Interviewer: A binder to helices and loops has to cover greasy side chains while finding partners for the polar groups it buries. Here that problem is posed by UPF0352 protein MS1910, from Pasteurellaceae.

The target sequence is: MAINSKYQDKQVDEILKDIIEVLEKHKAPVDLSLVVLGNMVTNLLTSSVGANQRTVLAQAFSDALLNSVKTKHH

The starting antibody Fv is: VH: QVQLQESGPGLVKPSETLSLTCTVSGFFSIFYFFHWVRQAPGKGLEWLGVIHKSGSTAYNTPFTSRLTISVDTSKNQFSLKLSSVTAADTAVYYCARLELPLDIHWGQGTLVTVSS VL: EIVLTQSPDFQSVTPKEKVTITCRASQSVGKFLHWYQQKPDQSPKLLIKHASTLESGIPSRFSGSGSGTDFTLTINSLEAEDAATYYCQQDGSSSWTFGQGTKLEIK

How do they meet?

Designer: VH faces the target's N-terminal loop and a helix, while VL sits where that helix begins. Numbering is sequential along each chain. All structures and outcomes here come from computation, not experiment.

Interviewer: Give me a call on VL Phe32 to Ser: keep, cut, or indifferent?

Designer: Cut; predicted binding worsens. This CDR-L1 ring rests against target Val49 and Gly50. Serine probably cannot cover that nonpolar patch, though the candidate has no reliable structure to confirm it.

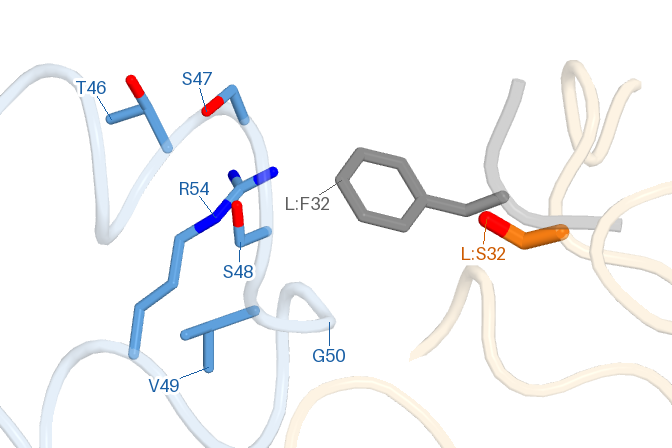
VL Phe32 to Ser, with the old side chain gray, the new one orange, and target residues including Val49 and Gly50 blue. These views use one predicted model apiece and draw its polar contacts as dashes; only those that persist from model to model count as bonds in the text.

Interviewer: Is VL Asp91 to Val an improvement over the working design?

Designer: No, it's a predicted step backward. This CDR-L3 aspartate touches target Gly50 and shares a backbone hydrogen bond with Ala51. A branched, nonpolar residue may disturb that fit, but its placement is uncertain.

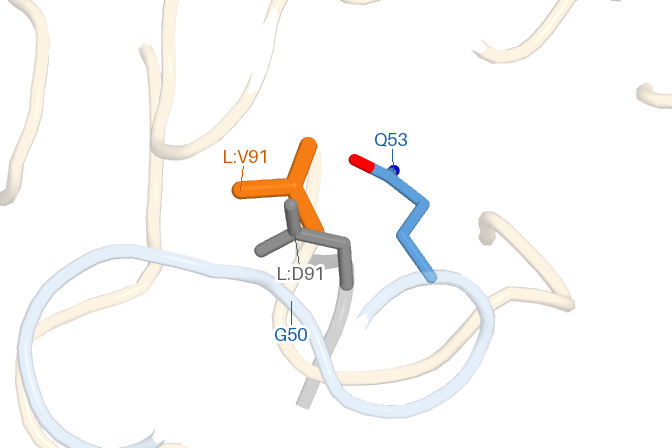
VL Asp91 to Val, laid onto the earlier design's pose beside target Gly50 and Gln53.

Interviewer: Is VH Phe31 to Tyr, with VH Ser56 to Gly, bad news for binding?

Designer: No, the prediction is neutral, and neither is adopted. VH Phe31 meets target Ile3 and Leu57, and VH Ser56 meets target Val56. Without a dependable structure for the pair, contacts cannot explain the tie.

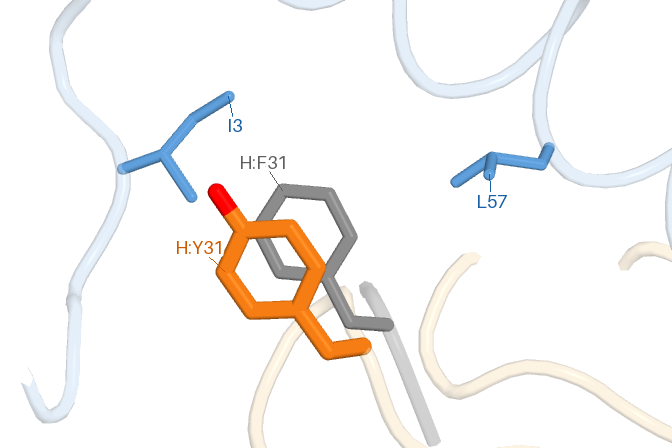
VH Phe31 to Tyr, near target Ile3 and Leu57.

Interviewer: What's your call on VH Ile30 to Phe?

Designer: Keep; predicted binding improves. In CDR-H1, isoleucine lies against target Ile3, Leu57 and Ala60. Phenylalanine retains those, reaches Phe61 and adds backbone hydrogen bonding with Asn4, so it seems to fill this hydrophobic pocket better. Its neighbors shift too: VH His35 gains a hydrogen bond to target Gln53, while VH Phe31 trades target Leu57 for Ser5.

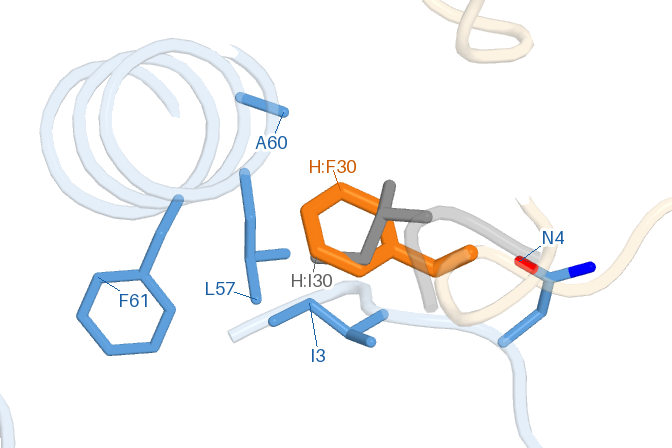
VH Ile30 to Phe, among target Ile3, Asn4, Leu57, Ala60 and Phe61.

Interviewer: Does VH Phe30 to Val improve on that working design?

Designer: No, it's a large step backward in the prediction. No trustworthy pose emerges, but valine is presumably too short to span target Ile3, Leu57, Ala60 and Phe61 as the ring does.

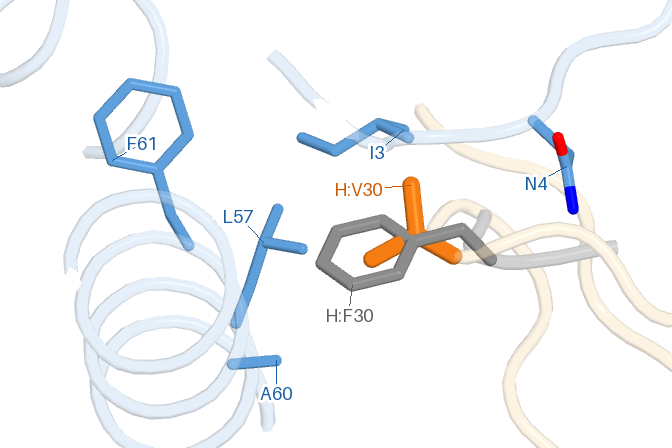
VH Phe30 to Val, with target Ile3, Leu57, Ala60 and Phe61.

Interviewer: Are VL Asp91 to Gly and VL Trp96 to Leu, together, good or bad news?

Designer: Bad; modelled binding suffers. Glycine gives up target Gly50 and Ala51 and only grazes Gln53, while leucine loses tryptophan's faint touch on Asn52. Some contacts form elsewhere, but VH His35 loses its bond to target Gln53. Neither replacement can be blamed alone.

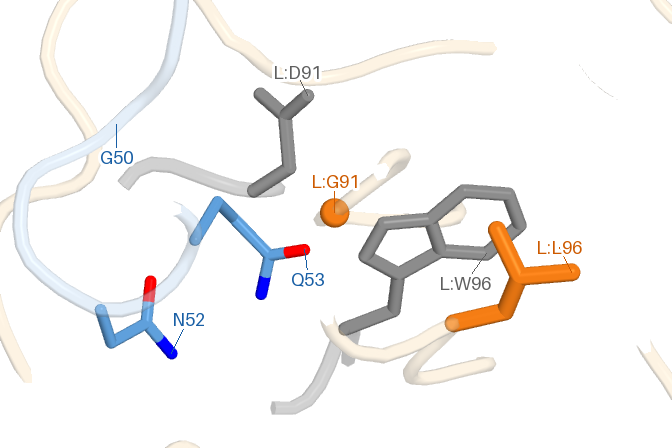
VL Asp91 to Gly and VL Trp96 to Leu, near target Gly50, Asn52 and Gln53.

Interviewer: Keep, cut, or indifferent on VH Thr57 to Ala?

Designer: Indifferent; computed binding is flat, so threonine stays. Either residue only brushes target Val56, suggesting that this CDR-H2 side chain contributes little.

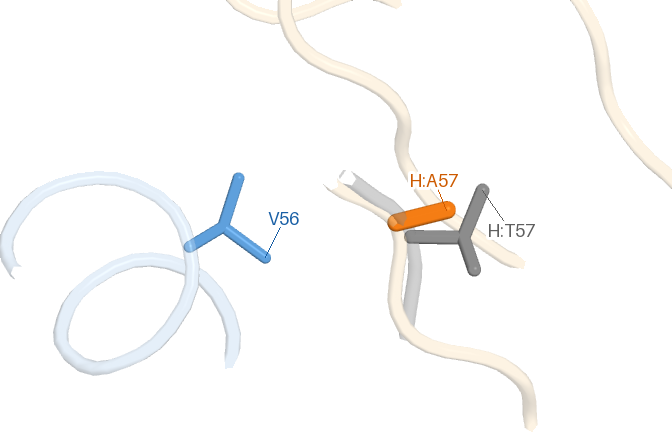
VH Thr57 to Ala, beside target Val56.

Interviewer: Is the candidate with VH Glu99 to Tyr and VL Ser93 to Pro an improvement?

Designer: No, it's expected to bind less well. In CDR-H3, tyrosine still touches target Lys6 but forfeits glutamate's salt bridge. Proline, which lacks a backbone NH, loses serine's backbone bond with target Asn52. Either loss could matter, and a new backbone bond from VL Gly92 to target Ala51 apparently doesn't compensate.

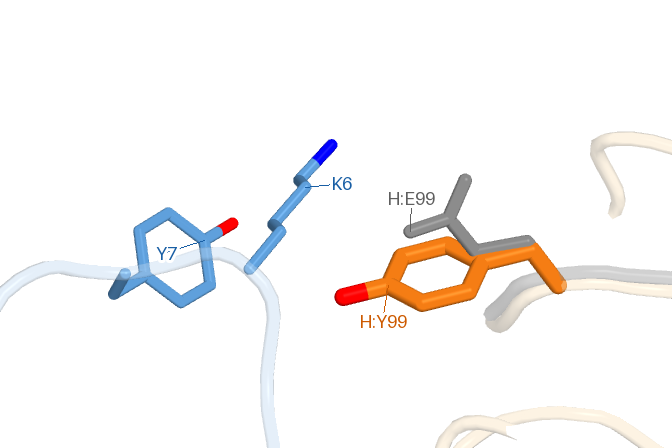
VH Glu99 to Tyr, beside target Lys6 and Tyr7.

Interviewer: What's the news on VH Phe30 to Tyr?

Designer: Bad; predicted binding suffers greatly. Tyrosine adds only a hydroxyl, but the pocket lined by target Ile3, Leu57, Ala60 and Phe61 may offer it neither room nor a polar partner. That is inference, since this candidate cannot be placed reliably.

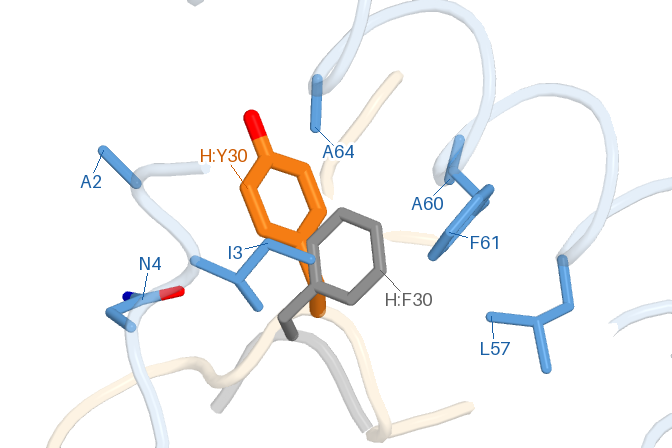
VH Phe30 to Tyr, among target Ile3, Leu57, Ala60, Phe61 and Ala64.

Interviewer: Give me a call on VH Ser29 to Asp with VL Ser94 to His.

Designer: Keep both; predicted binding improves. Each serine only skims the target. The aspartate settles against target Ser5 and hydrogen-bonds to the Lys6 backbone, a natural role for a carboxylate. The histidine makes a backbone hydrogen bond with target Asn52, as VL Ser93 loses its own. The credit can't be divided.

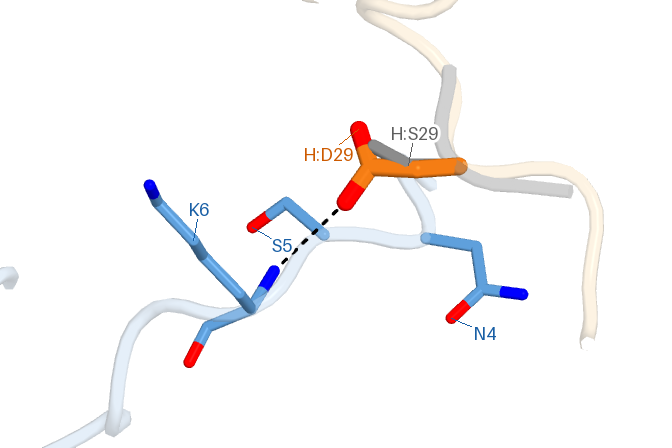
VH Ser29 to Asp, alongside target Asn4, Ser5 and Lys6.

Interviewer: Is VH Phe33 to Ser better than this working design?

Designer: No, it's a modelled step backward. The ring covers target Gln53, Val56 and Leu57, whereas serine reaches only Gln53. It gains a hydrogen bond there, which seems a poor exchange for hydrophobic coverage of the helix.

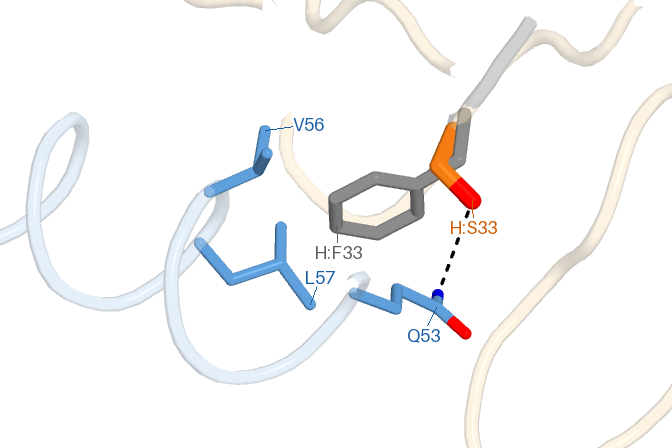
VH Phe33 to Ser, facing target Gln53, Val56 and Leu57.

Interviewer: Is VL Ser93 to Arg bad news?

Designer: No, it's neutral in the prediction, and serine stays. Serine lightly touches target Ala51 and Asn52, and arginine merely grazes Ala51. Target Asn52 swaps a hydrogen bond with VL His94 for one with VL Trp96, perhaps an even trade.

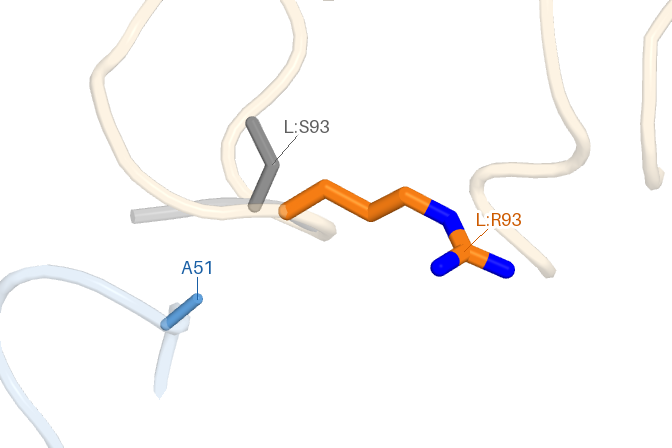
VL Ser93 to Arg, near target Ala51.

Interviewer: And VL Trp96 to Thr: keep, cut, or indifferent?

Designer: Keep; computed binding improves. The bulky tryptophan hardly engages target Asn52, while threonine hydrogen-bonds to it, although VL His94 loses its bond there. A small hydroxyl-bearing side chain plausibly suits that amide better.

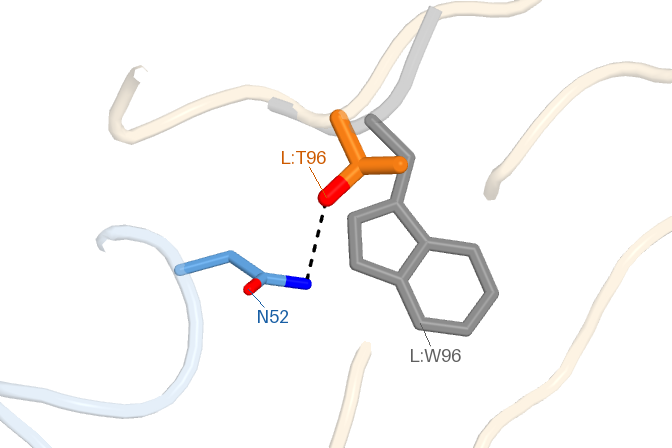
VL Trp96 to Thr, beside target Asn52.

Interviewer: Is VH Ser56 to His an improvement?

Designer: Yes, a predicted improvement, and it joins the working design. Serine scarcely reaches target Val56 and Gln59. Histidine lies against Gln59 and Ala60 and hydrogen-bonds to Gln59 and Asp63. Its ring can both donate and accept hydrogen bonds, which, with its longer reach, likely suits this polar stretch of helix.

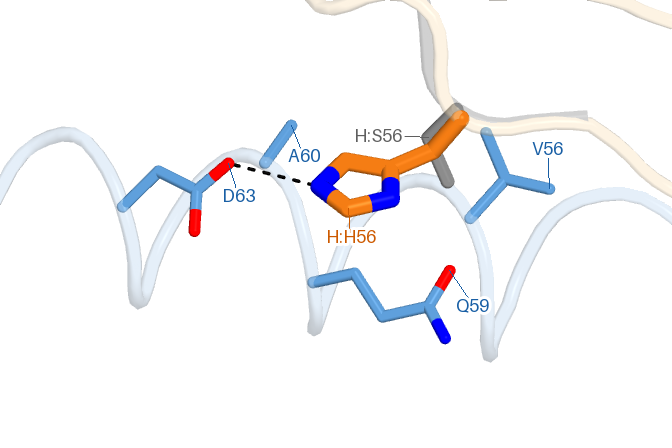
VH Ser56 to His, with target Val56, Gln59, Ala60 and Asp63.

Interviewer: Is VH Phe28 to Ile good or bad news?

Designer: Neither; expected binding is about the same, so phenylalanine stays. Neither residue holds a steady contact with the target. VH His52 loses its contact with target Val56, at no evident cost.

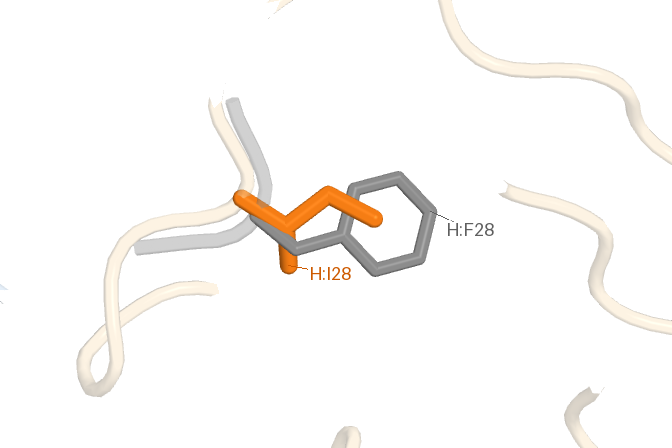
VH Phe28 to Ile, with no target residue close enough to draw.

Interviewer: Which design comes out best overall?

Designer: The one carrying VH Ser29 to Asp, Ile30 to Phe and Ser56 to His, plus VL Ser94 to His and Trp96 to Thr. It is predicted to bind far better than the start, with a confidently modelled interface.

Its sequence is: VH: QVQLQESGPGLVKPSETLSLTCTVSGFFDFFYFFHWVRQAPGKGLEWLGVIHKSGHTAYNTPFTSRLTISVDTSKNQFSLKLSSVTAADTAVYYCARLELPLDIHWGQGTLVTVSS VL: EIVLTQSPDFQSVTPKEKVTITCRASQSVGKFLHWYQQKPDQSPKLLIKHASTLESGIPSRFSGSGSGTDFTLTINSLEAEDAATYYCQQDGSHSTTFGQGTKLEIK

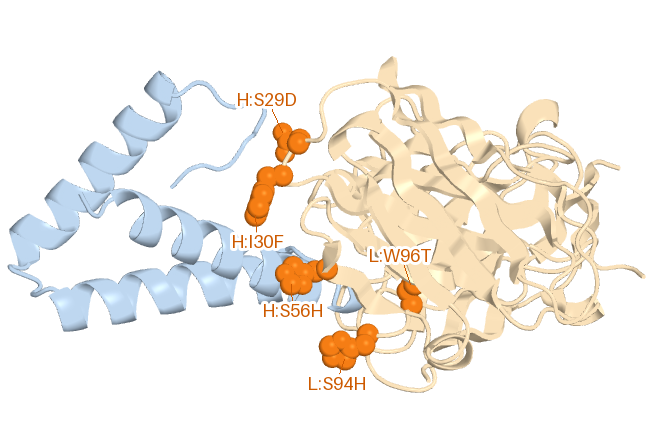
The whole final complex, with the target pale blue, the binder pale orange, and side chains that differ from the start as orange spheres.

Interviewer: So what does this target want from a binder?

Designer: The predictions favor a hydrophobic center with polar partners around it. Phenylalanine is the best residue tried at VH position 30, lodged among target Ile3, Leu57 and Ala60. They also favor keeping the rings of VH Phe33, over the helix, and VL Phe32, over target Val49 and Gly50.

Around that center, they favor VH His56 for target Gln59 and Asp63, VL Asp91 beside target Gly50 and Ala51, and the small, polar VL Thr96. That threonine's bond to target Asn52 is absent from the final model, where the VL Ser93 backbone takes the role, so the reason for its benefit is uncertain. Acidic VH Asp29 and Glu99 look suited to the backbone and charge of target Lys6, though they, like VL His94, are judged only through paired replacements.

Above all, the predictions argue against valine or tyrosine at VH position 30. They also disfavor valine at VL position 91, and shrinking VL Phe32 or VH Phe33 to serine, even when the latter buys a hydrogen bond.